# Side-chain changes in a minibinder against a cyanobacterial acyl carrier protein

The target is an acyl carrier protein from Cyanophyceae.

Target sequence: MTIQQVSTISLPDNATTDAGKQPLTNAEVQAWLISYLSELLEIDQSEIDVNVPFERYGLDSSAAIGLTGDLENLLGYELEPTILYDYPTIEVLSEQLVAA

Starting binder sequence: SDDYREKLIILFPRYKAMKYRLLVYARDENFSEEDLVREVRRMFGDVMSEDELERMADKFIRIFRRLKAAIKKKKKQ

Predicted complex (target, then binder):
Amino acid sequence: MTIQQVSTISLPDNATTDAGKQPLTNAEVQAWLISYLSELLEIDQSEIDVNVPFERYGLDSSAAIGLTGDLENLLGYELEPTILYDYPTIEVLSEQLVAA
Amino acid sequence: SDDYREKLIILFPRYKAMKYRLLVYARDENFSEEDLVREVRRMFGDVMSEDELERMADKFIRIFRRLKAAIKKKKKQ
Repeated sequence: MTIQQVSTISLPDNATTDAGKQPLTNAEVQAWLISYLSELLEIDQSEIDVNVPFERYGLDSSAAIGLTGDLENLLGYELEPTILYDYPTIEVLSEQLVAA
Repeated sequence: SDDYREKLIILFPRYKAMKYRLLVYARDENFSEEDLVREVRRMFGDVMSEDELERMADKFIRIFRRLKAAIKKKKKQ
């Protein structure tokens, strides 16, 4: 599996990519996760609480591995298969992802 | 909880492997969406419930359709 947002486009800007620019902020990761859950669960974004565990929203293993895979695409790097278990809320997960 | 964690460890590599296989399947004119559902059930059916299998199959069908559309565009060039 290759990182999917990638490299075929990078030639024009490969030398200057990321010079002084952060890839994603905590707020951006949280917004993406909120939007993802809102679409997946078919509920309004205002009903997503960043401190409620993913499992409490009824995310089964199918949804969890799909979200992890889509999150890898967003971030451009590989994630541990257990990331949503180890960091089980939007708040905790986004902090971990931007701290790395 | 431990059961859930173990499912993630088992399933995620298979999920990524299936995404790779979709590239091959989408180029095969004889590979249908029914074939894809059968492959999803074979790959995940020993671990996932029926509800999980349905959702997984739906996700892979959407990816498959996007890949076939992209391949069709390239062939017109």

All structures and effects on binding described here come from computed models of the complex, not from measurements.

## 1. Positions 5, 19 and 52

The first mutant changes binder arginine 5 to lysine, lysine 19 to asparagine and glutamate 52 to histidine. Predicted binding is sharply reduced. Lys5 keeps the packing against target Thr82 and Tyr85, and position 19 remains marginal. In the binder's third helix, Glu52 hydrogen-bonds to the side chain and backbone of target Ser61. His52 gives up these bonds for one to target Asp60, an exchange that may cost more than relieving the repulsion between two acids gains.

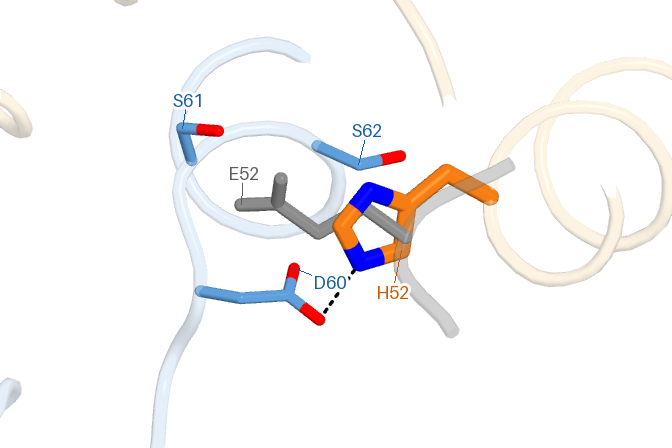
Binder glutamate 52 to histidine beside target Asp60, Ser61 and Ser62, with the old side chain gray, the new one orange and target residues blue. Only one of the repeated predictions is pictured each time, with dashes for its possible hydrogen bonds; the text follows the consensus of the predictions, so the two can differ.

## 2. Positions 16, 52 and 55

Changing lysine 16 to tyrosine, glutamate 52 to threonine and arginine 55 to threonine makes the binder far less likely to bind, by the model. No reliable docking arrangement emerges. In the starting design, Lys16 forms salt bridges with target Glu72 and Glu78, and Arg55 with target Asp60. Neutral replacements cannot pair with these acids, which plausibly contributes.

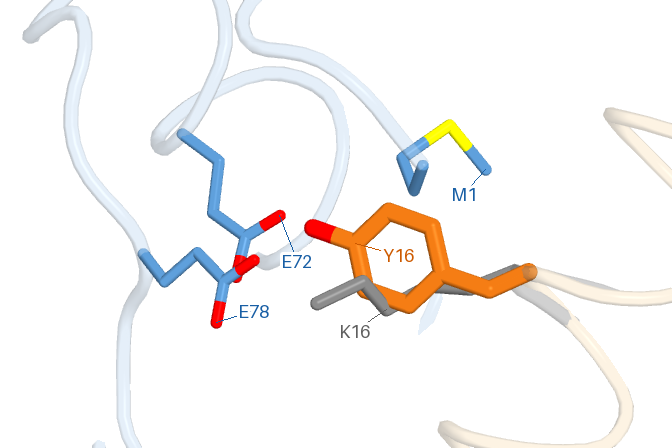
Binder lysine 16 to tyrosine, superimposed on the earlier design's pose, near target Glu72 and Glu78.

## 3. Positions 20, 52 and 59

With tyrosine 20 changed to methionine, glutamate 52 to glutamine and lysine 59 to asparagine, the modelled interaction gets weaker. Neither residue at position 20 holds a contact with the target. Gln52, like histidine, bonds to target Asp60 instead of Ser61, while the short Asn59 loses lysine's packing on target Gly66 and its salt bridge with Asp70. Either loss could be responsible.

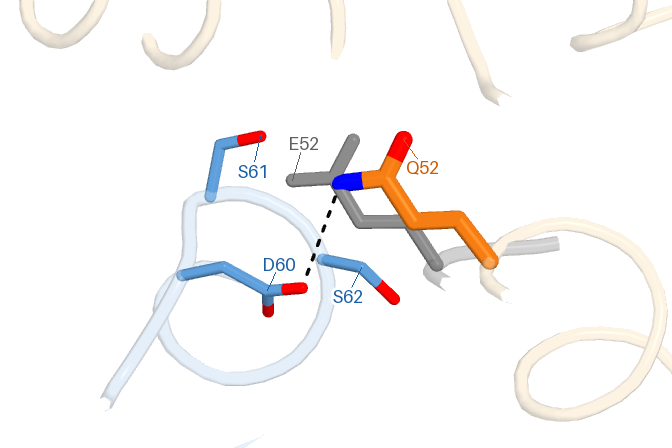
Binder glutamate 52 to glutamine beside target Asp60, Ser61 and Ser62.

## 4. Positions 2, 63 and 67

This mutant changes aspartate 2 to valine, isoleucine 63 to leucine and leucine 67 to alanine. It is predicted to stabilize the complex and becomes the best design so far, with all three changes carried forward. The contacts do not explain the gain: Val2 loses a faint contact with target Tyr85, Leu63 makes no lasting one, and Ala67 only grazes target Leu11. Leucine and alanine both favor helices, so an effect on the binder's own structure is possible.

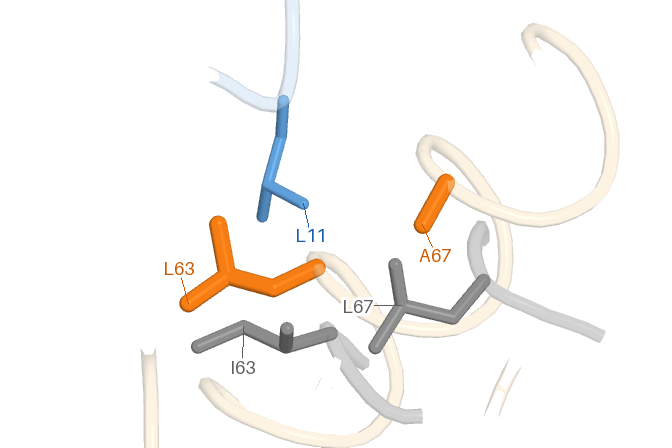
Binder isoleucine 63 to leucine and leucine 67 to alanine, shown with target Leu11.

## 5. Positions 5, 16 and 52

Arginine 5 to lysine, lysine 16 to phenylalanine and glutamate 52 to aspartate together are predicted to destabilize the complex severely. The model cannot place this binder with confidence. Phe16 cannot form salt bridges with target Glu72 and Glu78, and Asp52 keeps a negative charge but may be too short to reach target Ser61.

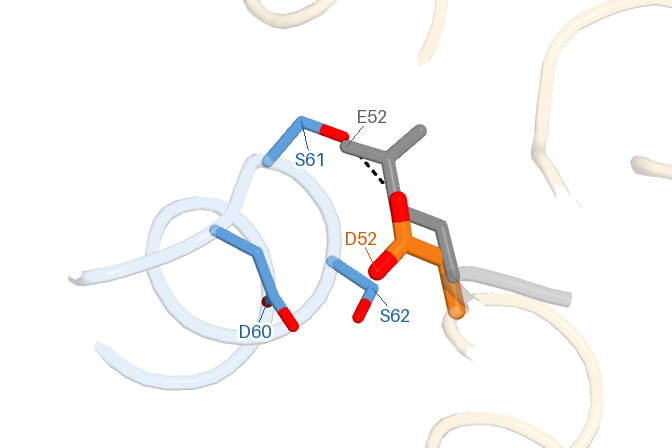
Binder glutamate 52 to aspartate beside target Asp60, Ser61 and Ser62.

## 6. Positions 20, 48 and 67

Here tyrosine 20 changes to serine, methionine 48 to asparagine and alanine 67 to threonine, and predicted binding is reduced. Positions 20 and 67 have little or no contact to lose. Met48, in a binder loop, rests against target Ser62, whereas the shorter, polar Asn48 merely brushes Ser61. Binder Glu52 also loses its bond to the backbone of target Ser61, so methionine may help seat this region.

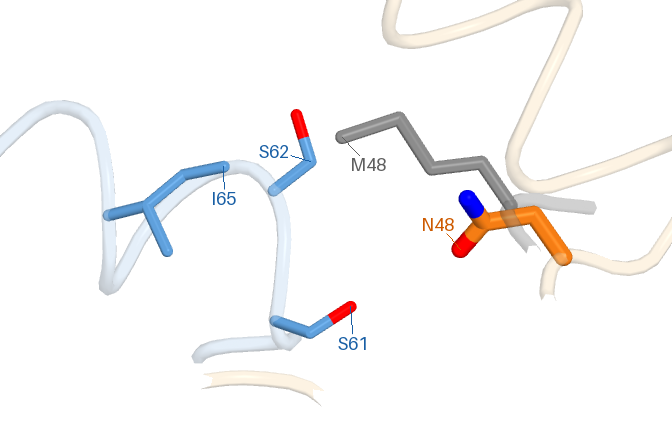
Binder methionine 48 to asparagine near target Ser61, Ser62 and Ile65.

## 7. Positions 4, 12 and 59

When tyrosine 4 changes to methionine, phenylalanine 12 to tryptophan and lysine 59 to histidine, the modelled interaction gets stronger. This mutant is now the best design so far, and later ones inherit all three changes.

In the first helix, flexible Met4 keeps the contacts with target Ser61 and Tyr85 and adds Asp60. Trp12 occupies the same patch as phenylalanine, formed by target Ile65, Thr68, Gly69, Glu72 and Pro81. Glycine leaves room on a helix surface, which the larger ring may fill more completely. His59 stays on target Gly66 but gives up the salt bridge with Asp70. Elsewhere, binder Arg5 gains a salt bridge with target Asp86 and binder Leu8 reaches Ile65, while binder Lys16 loses its link to Glu78. The gain cannot be assigned to any single change.

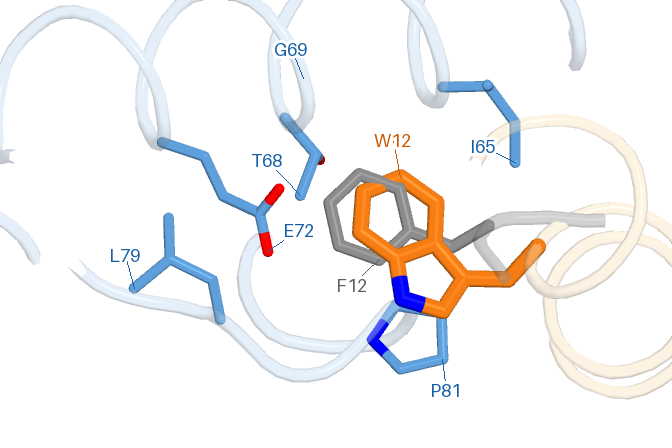
Binder phenylalanine 12 to tryptophan among target Ile65, Thr68, Gly69, Glu72 and Pro81.

## 8. Positions 9, 12 and 15

The next mutant changes isoleucine 9 to tryptophan, tryptophan 12 to phenylalanine and tyrosine 15 to threonine. By the model it is much less likely to bind, and its position on the target is uncertain. Phenylalanine at 12 was compatible with docking earlier, so suspicion falls more on the other changes. Trp9 may crowd target Thr82, where isoleucine fitted, and Thr15 lacks the ring that covered target Ile65 and Gly69.

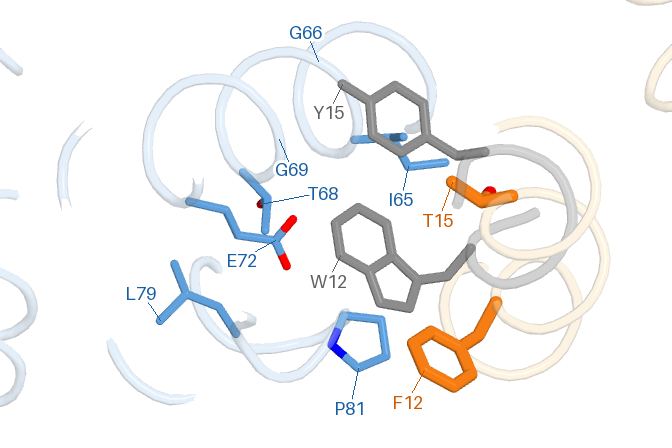
Binder tryptophan 12 to phenylalanine and tyrosine 15 to threonine, with target Ile65, Gly69, Glu72 and Pro81.

## 9. Positions 15, 16 and 55

Changing tyrosine 15 to tryptophan, lysine 16 to arginine and arginine 55 to lysine greatly weakens the modelled interaction. Trp15 keeps tyrosine's partners, and Arg16 adds target Glu78 to the pairing with Glu72. The clearest loss is at position 55. Arginine packs against target Leu40, Asp60, Ser62 and Ala63 and hydrogen-bonds to Ser62, whereas lysine retains only the salt bridge with Asp60. This suggests that arginine's broad, flat head matters as well as its charge.

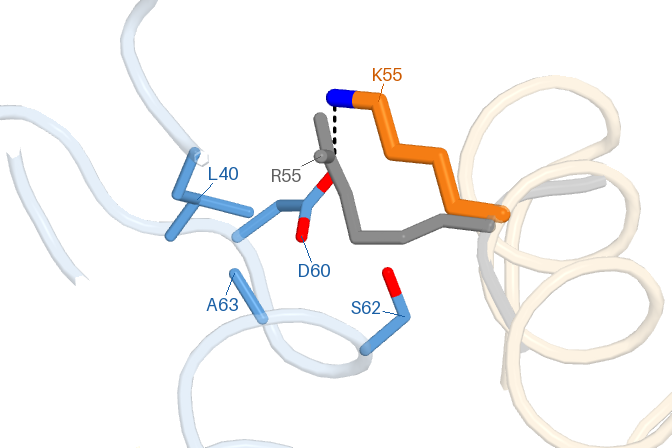
Binder arginine 55 to lysine beside target Leu40, Asp60, Ser62 and Ala63.

## 10. Positions 12, 15 and 74

Tryptophan 12 to phenylalanine, tyrosine 15 to phenylalanine and lysine 74 to leucine are jointly predicted to destabilize the complex. Both rings keep their partners, Phe15 adds target Gly66, and position 74 stays off the interface, so the local contacts offer little explanation. Farther away, binder Ser1 loses its backbone bond to target Glu55 and binder Arg55 leaves target Leu40, perhaps because the smaller rings seat the binder differently.

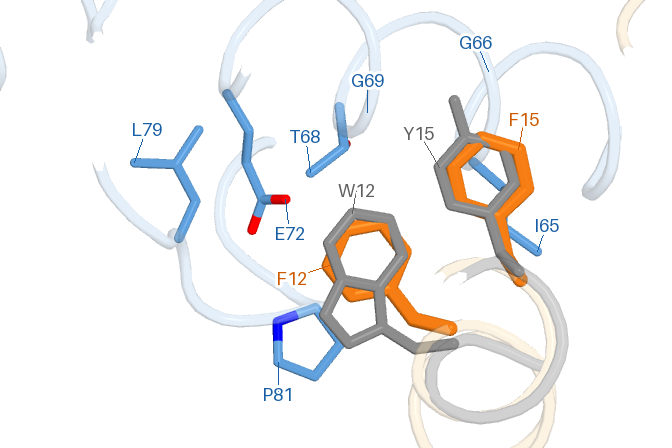
Binder tryptophan 12 and tyrosine 15, each changed to phenylalanine, with target Ile65, Gly66, Gly69 and Pro81.

## 11. Positions 7, 15 and 77

This mutant changes lysine 7 to phenylalanine, tyrosine 15 to glutamine and glutamine 77 to tyrosine. Predicted binding falls steeply, and no dependable complex is obtained. The binder's terminal Gln77 had only a fleeting hold on the target. More likely causes are a bulky ring where Lys7 lay against target Ser61, or a polar amide replacing the ring over target Ile65 and Gly69.

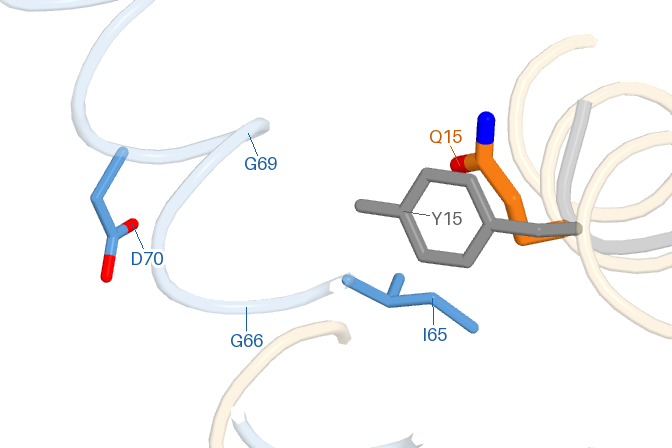
Binder tyrosine 15 to glutamine near target Ile65, Gly66, Gly69 and Asp70.

## 12. Positions 48, 66 and 67

With methionine 48 changed to alanine, arginine 66 to tyrosine and alanine 67 to arginine, the design is less likely to bind, by the model. Tyr66 finds a new contact with target Ser7, while Arg67 finds none. Ala48 no longer reaches target Ser62, and binder Met56 comes away from target Ile65. As with asparagine, shortening position 48 may loosen the surrounding packing.

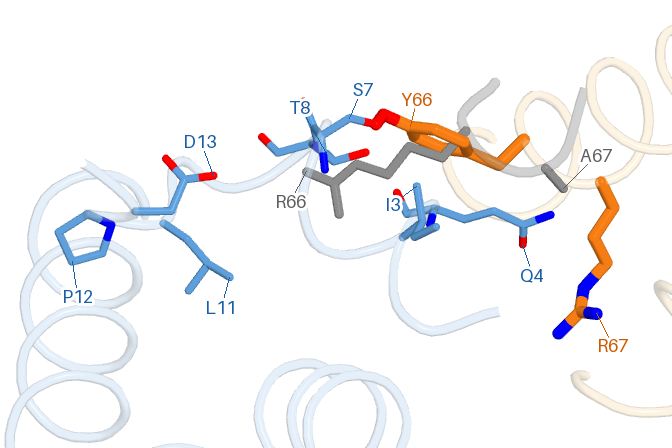
Binder arginine 66 to tyrosine and alanine 67 to arginine, with target residues including Ser7 and Leu11.

## 13. Positions 1, 52 and 55

Serine 1 to tyrosine, glutamate 52 to threonine and arginine 55 to valine make the modelled interaction much weaker. Tyr1 loses the backbone bond to target Glu55. Thr52 keeps only a backbone bond to target Ser62, and Val55 touches Ser62 and Ala63 but cannot pair with Asp60. These short, branched side chains appear unable to rebuild the polar network of the longer ones.

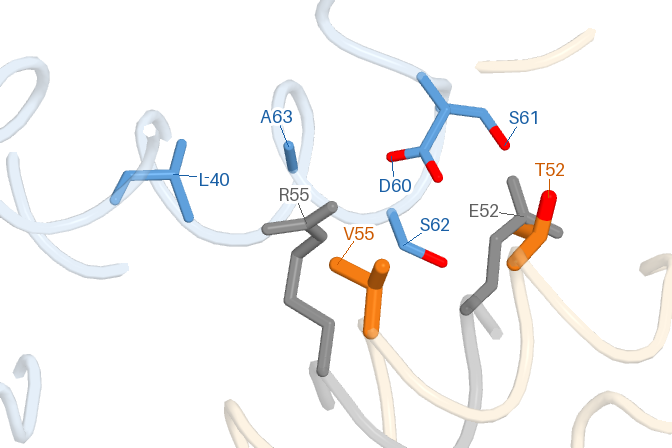
Binder arginine 55 to valine and glutamate 52 to threonine, with target Leu40, Asp60, Ser61, Ser62 and Ala63.

## 14. Positions 15, 27 and 70

After changing tyrosine 15 to arginine, arginine 27 to histidine and alanine 70 to arginine, predicted binding is greatly reduced. Positions 27 and 70 make no stable target contact before or after. Arg15 still lies on target Ile65 and Gly69, but binder Lys16 loses its salt bridge with Glu72, and binder Arg55 its hold on Leu40 and its bond to Ser62. A flexible, charged chain may suit this nonpolar patch poorly and unsettle the rest.

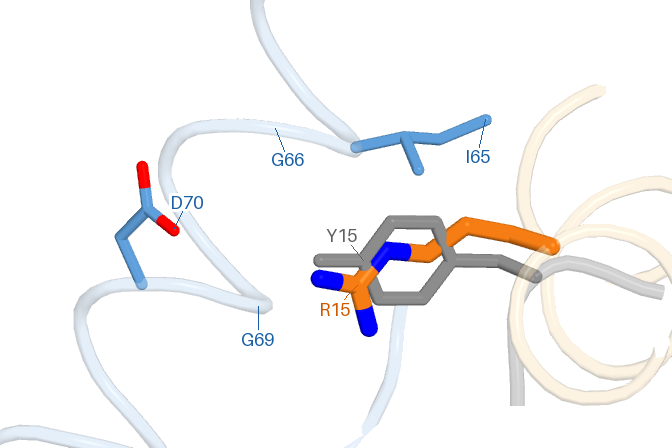
Binder tyrosine 15 to arginine near target Ile65, Gly66, Gly69 and Asp70.

## 15. Positions 63, 70 and 74

Changing leucine 63 to arginine, alanine 70 to isoleucine and lysine 74 to leucine leaves predicted binding essentially unchanged, and the mutant is not kept. Arg63 turns a glancing contact with target Asp70 into a salt bridge, but binder Arg62 loses its own bridge to that residue. One arginine seems simply to replace the other. Positions 70 and 74 remain clear of the target.

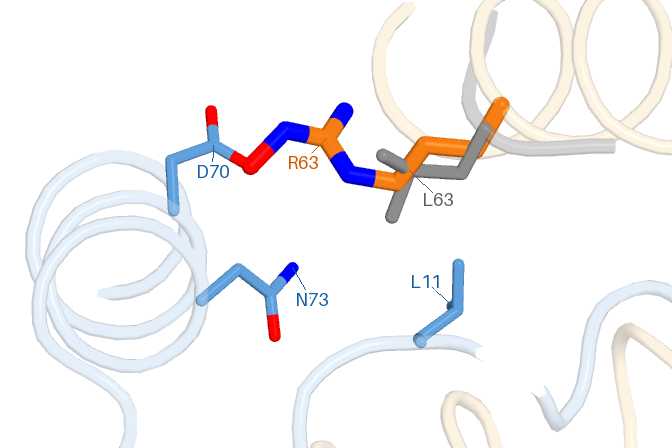
Binder leucine 63 to arginine, with target Leu11, Asp70 and Asn73.

## 16. Positions 5, 52 and 59

Arginine 5 to valine, glutamate 52 to aspartate and histidine 59 to arginine are predicted to destabilize the complex substantially. Arg59 stays on target Gly66 and gains a hydrogen bond to Tyr36 and a salt bridge with Asp70. However, Val5 cannot pair with target Asp86, and Asp52 loses the bonds to target Ser61 and Ser62 while keeping its charge near Asp60. These losses apparently outweigh the new contacts.

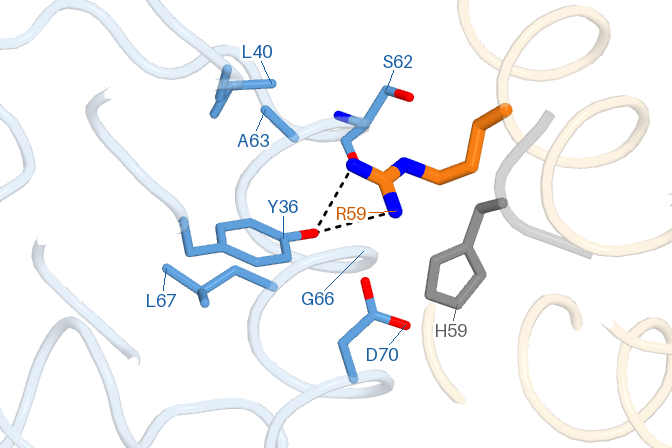
Binder histidine 59 to arginine, with target residues including Tyr36, Gly66 and Asp70.

## The resulting design and what the target favors

The best design overall is mutant 7, which combines Val2, Leu63 and Ala67 with Met4, Trp12 and His59. Its interface is modelled with confidence, and its predicted binding is much improved over the start.

Final binder sequence: SVDMREKLIILWPRYKAMKYRLLVYARDENFSEEDLVREVRRMFGDVMSEDELERMADHFIRLFRRAKAAIKKKKKQ

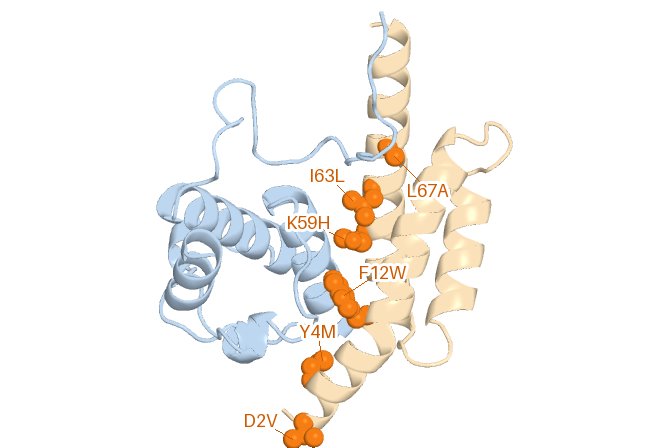
The final complex, with the target pale blue, the binder pale orange and the side chains that differ from the start as orange spheres.

Because changes always came in groups, preferences at single positions remain inferences. The predictions favor a nonpolar face around target Ile65, built from binder Leu8, Leu11 and Met56 and from large aromatic rings, Trp12 and Tyr15, that also cover target Gly69. Around target Asp60, Ser61 and Ser62, they favor long side chains: Met4 and Met48 for packing, Glu52 for hydrogen bonds despite the nearby like charge, and Arg55 for shape and charge together. Positive residues complement the target's other acids, with binder Arg5 at Asp86, Lys16 and Lys19 at Glu72, and Arg62 at Asp70.

The predictions argue against shortening positions 48, 52 or 55, replacing Tyr15, or exchanging Lys16 for an aromatic residue. Every mutant that replaces Glu52 also fares worse, even when the like charge is removed. Additional salt bridges from positions 16, 59 or 63 bring no net predicted gain in mutants that give up established contacts.